# Reading a minibinder's interface with a NUDIX protein

The target is a NUDIX domain-containing protein from Chloroflexota, possibly a single domain of it: MNKHHHHKPSGLKTNKIGNETCVICGQVMYLDPKLVVAAIISDDNGIILVKRAIEPGVGKWSFPSGYVNRGETLESAMSREVMEECGIKVSVGWVSGLYSTEGNPIVLAVFNVDWLSGKLKVNDSETTDVRVFPINQLPDLAFEHDKNIIQDWVNNLEMRNVSR

The starting minibinder has 77 residues: GDEEERRRRRARRRRISNMIIILQVRLTQVQEEIKSSGEAGSPDAKKALKLIKAALKLLQKIAKRNKEEEEEEEREQ

Structure prediction before any mutation:
Amino acid sequence: MNKHHHHKPSGLKTNKIGNETCVICGQVMYLDPKLVVAAIISDDNGIILVKRAIEPGVGKWSFPSGYVNRGETLESAMSREVMEECGIKVSVGWVSGLYSTEGNPIVLAVFNVDWLSGKLKVNDSETTDVRVFPINQLPDLAFEHDKNIIQDWVNNLEMRNVSR
Amino acid sequence: GDEEERRRRRARRRRISNMIIILQVRLTQVQEEIKSSGEAGSPDAKKALKLIKAALKLLQKIAKRNKEEEEEEEREQ
Repeated sequence: MNKHHHHKPSGLKTNKIGNETCVICGQVMYLDPKLVVAAIISDDNGIILVKRAIEPGVGKWSFPSGYVNRGETLESAMSREVMEECGIKVSVGWVSGLYSTEGNPIVLAVFNVDWLSGKLKVNDSETTDVRVFPINQLPDLAFEHDKNIIQDWVNNLEMRNVSR
Repeated sequence: GDEEERRRRRARRRRISNMIIILQVRLTQVQEEIKSSGEAGSPDAKKALKLIKAALKLLQKIAKRNKEEEEEEEREQ
């Protein structure tokens, strides 16, 4: 009952929201969003950023990030991506924000992440460099939401930073 | 005991570190707003930018000292 498509799609057209319609049977193919997790990893020296080796944003800095595999928890995906891109063991904390843009299939979940151990090093081919940047000397970041991400993170950090 | 005192000291240090991070972001935002405003060249704006720059330098020094103390205490354990 839930499989309404019994043939390989051929000849697709896109509607206003990016879904495709099969020109043979007329059924709408609902494409899943792409789930991405990103980490804000801070210490007293600044924030960890990675330099991109692949499009989009080749050569620009971004938060450590990556796609969530089917069946993987968001936290496990985040820890795995940080190990792959930064070479460090981390504790994945609270969700700082969720971000999406009309027409873009990506849904981005940003986490506050604590550095537990290890030294920064690049462990994959999608990253050319990893570095800690002082808060007041952040480079231009690769993606549209990045200013809002930092703003939202600081607002959350302030709310959570309760003195006892 | 000694374990509880160490835990409280780590928590306090973390709160201070977070406060410094928050201030660094906020002061940098204020700098950007002043620089992009129509009053960026005024004497008050120039003075404010100079003071903010000095404060950011001092906050970074305090953060580095805080991290050095944390690392020293970890080595003594």

Binder helix 1 lies along the target helix spanning Q151 to E158 and the loop at N161. Binder helix 2 passes target D43, D44 and N136. All structures here are modeled, and every statement about binding is a prediction from those models rather than a measurement.

Mutations always refer to the binder. Each mutant is compared with the parent sequence, the best design up to that point.

## 1. I22K+E70K

Q: What does I22K+E70K do?

A: Predicted affinity falls sharply. In the parent sequence, binder I22 rests against target V154, L157 and E158, while binder E70 sits near the like-charged target D44. The mutant cannot be placed reliably, so its contacts are unknown. Charge in I22's largely hydrophobic surroundings is a plausible cost.

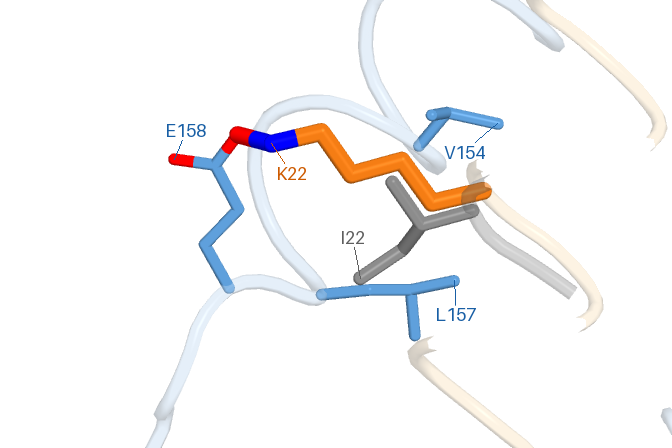
I22K beside target V154, L157 and E158, with the old side chain gray, the new one orange and target residues blue. Each close-up shows one of several predicted models, with close polar atoms joined by dashes; a bond that most other predictions lack is treated as absent in the text.

## 2. R26K+Q60L

Q: How does R26K+Q60L compare?

A: The predicted effect is negative. On helix 1, lysine keeps R26's salt bridge to target E158 but loses its hydrogen bond to N155, perhaps because it lacks arginine's broad, multi-donor tip. Position 60 on helix 2 only grazes the target either way. Binder I21 also loses contact with target L157.

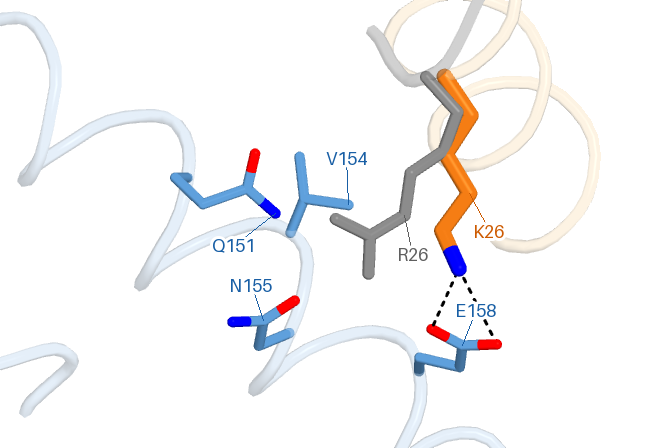
R26K with target Q151, V154, N155 and E158.

## 3. N18H+M19R

Q: What follows from N18H+M19R?

A: Predicted affinity drops steeply. Binder N18 normally lies against target L157 and N161 and hydrogen-bonds to the latter, while its neighbor M19 merely brushes N161. No dependable bound arrangement emerges, so contacts cannot tell us which mutation matters.

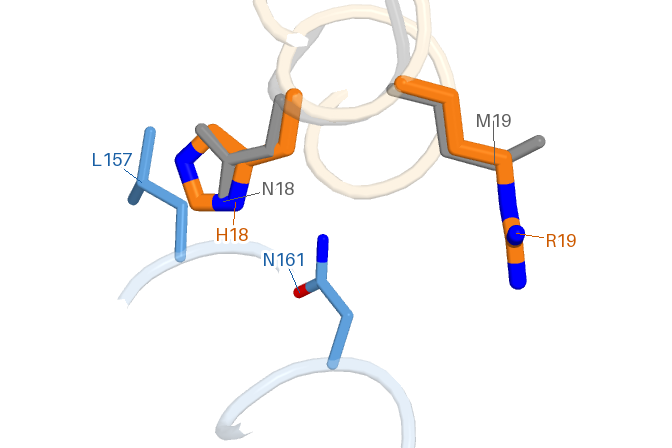
N18H+M19R near target L157 and N161.

## 4. I21Y+R26H

Q: How does the binder respond to I21Y+R26H?

A: The predicted effect is strongly negative, and the mutant's placement is uncertain. Binder I21 nestles against target W153 and L157, where tyrosine may be too bulky. Histidine, shorter than arginine and mostly neutral, may also fail to replace R26's links to target N155 and E158.

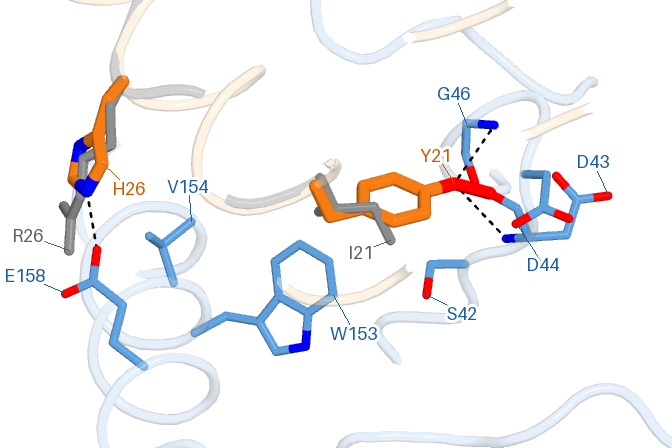
I21Y+R26H with target residues including D44, W153, V154 and E158.

## 5. R15K+I22A

Q: What happens with R15K+I22A?

A: Predicted affinity falls. Binder K15 keeps arginine's packing and backbone hydrogen bond with target N161. Alanine at 22, however, reaches only target E158, giving up V154 and L157, and that lost hydrophobic contact is the likelier cause. Elsewhere, binder R26 gains contact with target V154, and binder N18 stops packing against target N161.

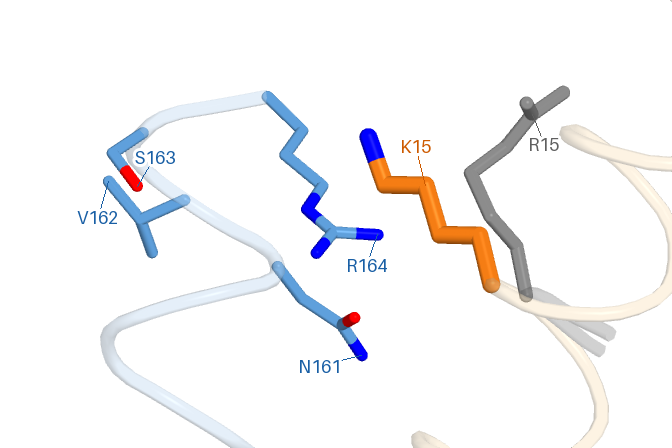
R15K beside target N161, V162, S163 and R164.

## 6. R14K+S17N+N18S

Q: Where does R14K+S17N+N18S leave the design?

A: Predicted affinity is far lower. In the parent sequence, binder R14 only skims target D114, S17 hydrogen-bonds to target D44, and N18 engages target L157 and N161. The last two have more to lose, but without a trustworthy model of the complex the cause stays open.

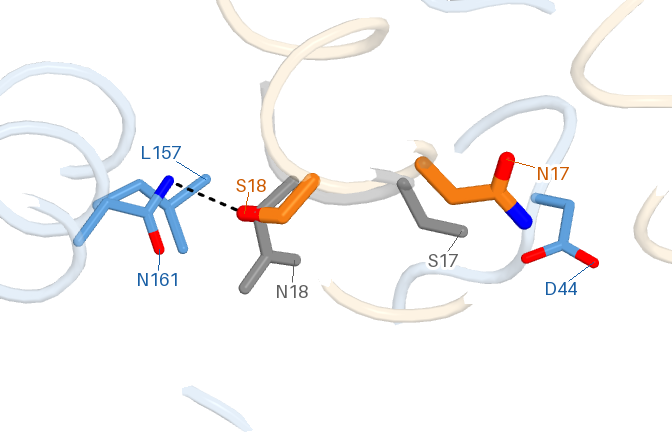
S17N+N18S with target D44, L157 and N161.

## 7. S17K+Q29N

Q: What is the effect of S17K+Q29N?

A: Predicted affinity rises, and this mutant becomes the parent sequence. Binder K17 trades serine's hydrogen bond to target D44 for one to S42, and lies along D43 and D44. A long, positive side chain plausibly suits this acidic turn. Binder N29 preserves the bond to target Q151, and binder N66 gains one to target D44. Neither mutation is tested alone.

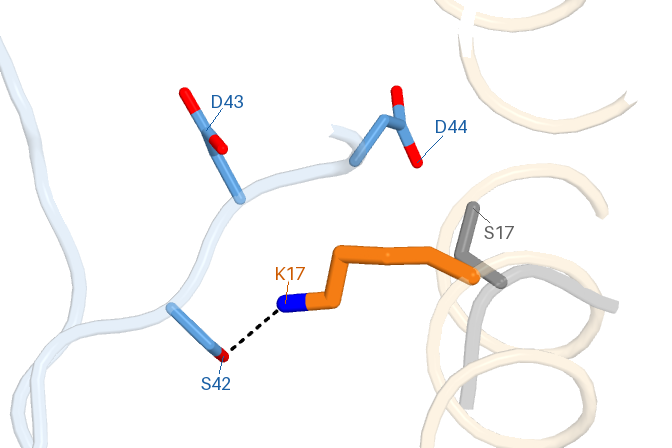
S17K beside target S42, D43 and D44.

## 8. R15S+E32D

Q: What does R15S+E32D bring?

A: Predicted affinity is about level, so the parent sequence stays. Serine at 15 retains little of arginine's contact with target N161, and the shorter D32 loses E32's salt bridge to target K147. Binder N18's hydrogen bond to target N161 also disappears. These interactions appear dispensable here.

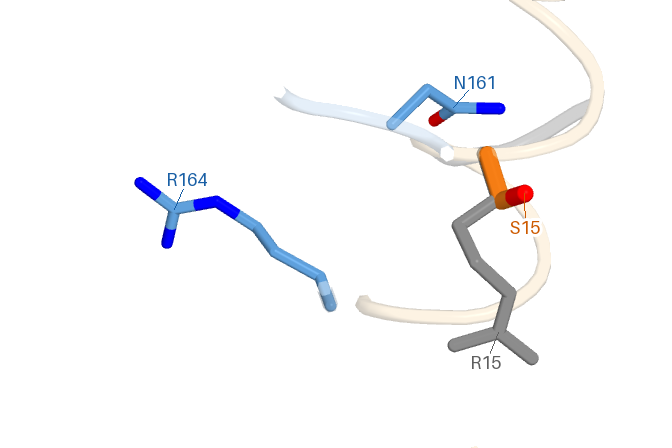
R15S with target N161 and R164.

## 9. R26T+Q60H

Q: How does R26T+Q60H fare?

A: The predicted effect is large and negative. Threonine at 26 makes no lasting contact, forfeiting the links to target N155 and E158. Binder H60 settles against target P134, which glutamine only grazed, while binder N66 loses its bond to target D44. Together with R26K and R26H, this suggests that arginine's reach and charge matter.

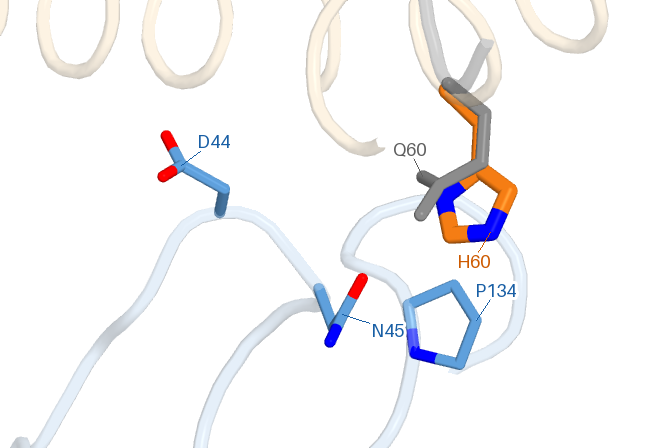
Q60H near target D44, N45 and P134.

## 10. N18L+L56F

Q: What comes of N18L+L56F?

A: The predicted effect is roughly neutral. Leucine at 18 cannot make asparagine's hydrogen bond and only brushes target L157 and N161. On helix 2, F56 leans on target N136 as leucine did. Binder Q60 gains a hydrogen bond to target N136, possibly compensating, and binder K17's bond shifts to the backbone of target S42. Neither mutation is kept.

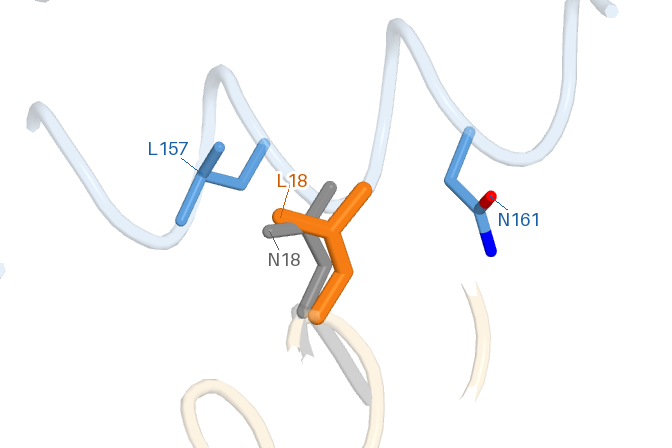
N18L beside target L157 and N161.

## 11. M19I+I22V

Q: How does M19I+I22V measure up?

A: Predicted affinity hardly moves, and the parent sequence stands. Binder position 19 remains peripheral, just reaching target N161. Valine at 22 loses target L157 but holds V154 and E158. Since alanine lost V154 as well, a branched hydrophobic group covering that residue may be enough.

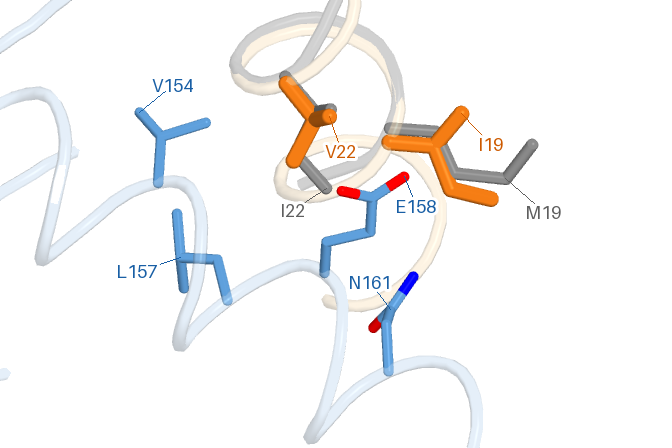
M19I+I22V with target V154, L157, E158 and N161.

## 12. T28V+A63G

Q: What does T28V+A63G do to the interface?

A: The predicted effect is positive, and both mutations enter the parent sequence. On helix 1, T28 scarcely reached target N136, whereas V28 sits against I135 and N136. Swapping a hydroxyl for a methyl plausibly suits the nonpolar I135. On helix 2, glycine gives up most of A63's contact with target D44. The contacts point toward valine, though the pair is never separated.

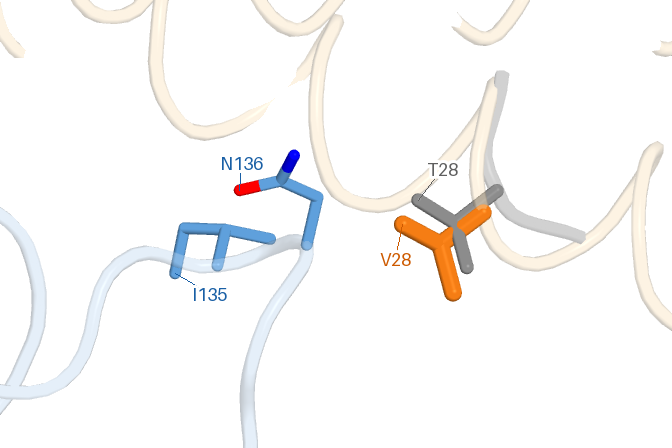
T28V beside target I135 and N136.

## 13. K17N+N18A+N29A

Q: What results from K17N+N18A+N29A?

A: Predicted affinity falls a long way. Binder N17 loses lysine's hold on target S42, D43 and D44. The alanines at 18 and 29 cannot maintain the hydrogen bonds to target N161 and Q151, and A18 also leaves L157. Shortening these side chains together probably loosens helix 1, despite a new backbone hydrogen bond between binder K67 and target D44.

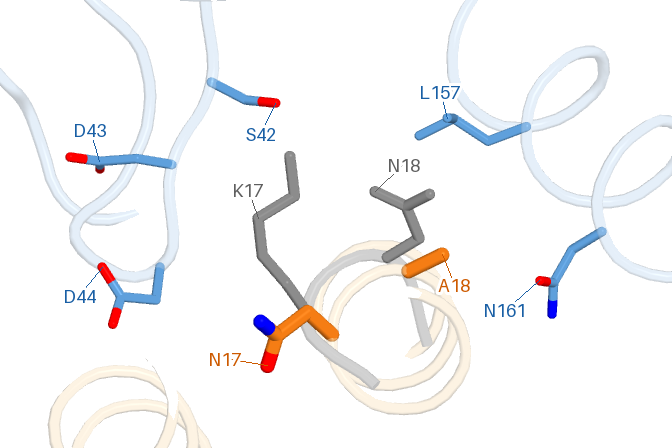
K17N+N18A with target S42, D43, D44, L157 and N161.

## 14. Q24K+Q60S

Q: What does the model make of Q24K+Q60S?

A: Predicted affinity is essentially unchanged, so neither mutation carries forward. Binder K24 keeps glutamine's contact with target I135 and adds a hydrogen bond to N136, while the small S60 leaves target P134. Packing also lapses between binder N18 and target N161, and between binder V25 and target I150. Gains and losses may cancel.

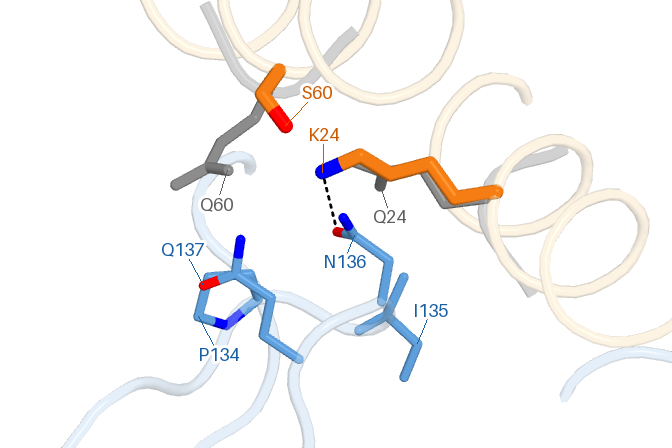
Q24K+Q60S along target P134, I135, N136 and Q137.

## 15. K17E+K67A

Q: What happens under K17E+K67A?

A: The predicted effect is negative. Binder E17 loses the bond to target S42 and withdraws from D43 and D44. On helix 2, A67 still touches target D44 but cannot form lysine's salt bridge to D43. Both mutations remove positive charge beside an acidic patch, a likely explanation. Binder Q60 also leaves target P134, and binder E70 no longer sits close to target D44.

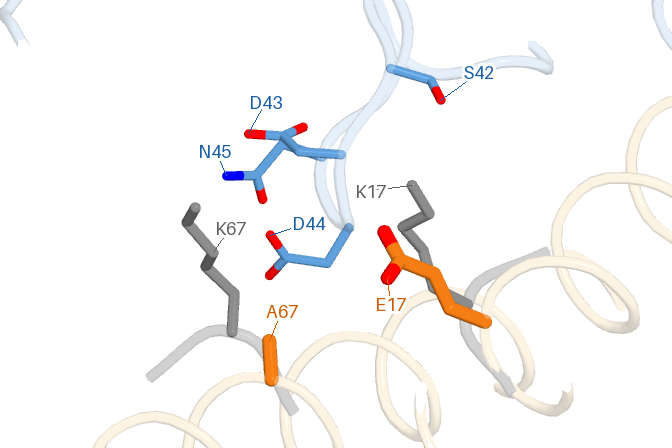
K17E+K67A near target S42, D43, D44 and N45.

## 16. N18Y+V25L

Q: How does N18Y+V25L turn out?

A: Predicted affinity declines markedly. Binder Y18 touches target L157 but loses N161. Binder L25 keeps valine's contacts with target I135, I150 and V154 and adds Q151, while binder K17 gains a bond to the backbone of target S42. Losing N18's hydrogen bond was tolerated earlier, so crowding by either larger side chain is a possibility, though the contacts do not establish it.

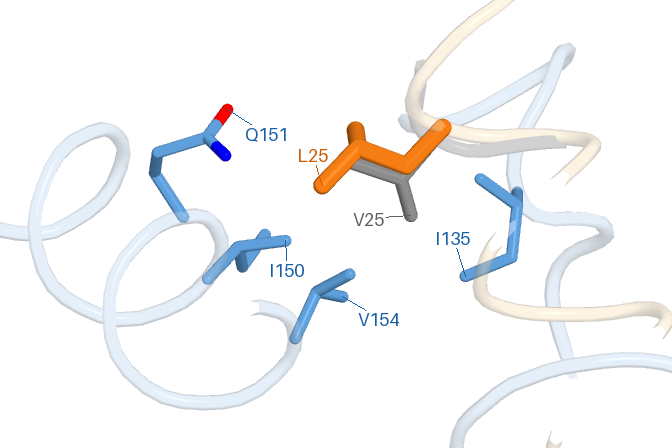
V25L among target I135, I150, Q151 and V154.

## 17. R15Y+M19L+Q60L

Q: What is the outcome of R15Y+M19L+Q60L?

A: Predicted affinity rises, making this the new parent sequence. Binder Y15 keeps the backbone hydrogen bond to target N161 and adds packing against N161 and V162, plausibly through its broad ring. Binder L19 stays peripheral, and L60 rests on target P134 as glutamine did. Tyrosine shows the clearest contact gain, but the mutations share the result. Q60L also appeared in mutant 2, where the loss may therefore owe more to R26K.

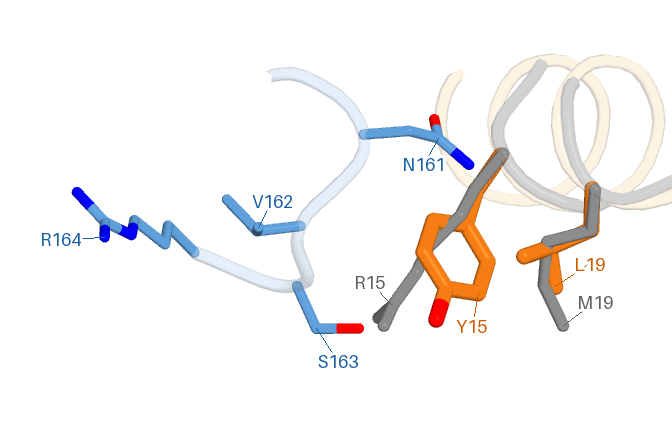
R15Y+M19L beside target N161, V162, S163 and R164.

## What this target wants

The best design overall carries R15Y+S17K+M19L+T28V+Q29N+Q60L+A63G. Its modeled interface is confident, and its predicted affinity is far above that of the start.

Its sequence is: GDEEERRRRRARRRYIKNLIIILQVRLVNVQEEIKSSGEAGSPDAKKALKLIKAALKLLLKIGKRNKEEEEEEEREQ

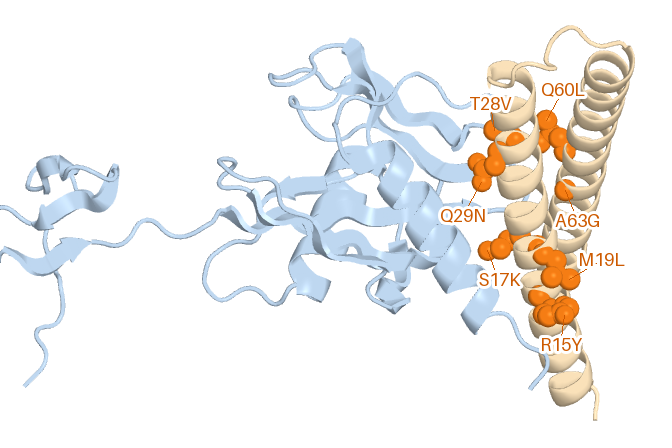
The whole final complex, with the target pale blue, the binder pale orange and side chains that differ from the start as orange spheres.

Because mutations always come in groups, preferences at single positions are inferences. The predictions favor a compact hydrophobic face on binder helix 1: I21 against target W153, isoleucine or valine at 22 against V154, V25 against I135 and V154, and V28 beside N136.

Around that face, they favor binder R26 linking target N155 and E158, lysines at 17 and 67 beside target D43 and D44, and an amide at 29 for target Q151. Binder position 18, facing target L157 and N161, suits asparagine and tolerates the similarly sized leucine. At the edges, the best design sets Y15 against target N161 and V162, and L60 against P134.

The predictions argue against charge or truncation to alanine at binder 22, larger side chains at 21 and 25, replacing R26, asparagine or glutamate at 17, and rings or very small residues at 18.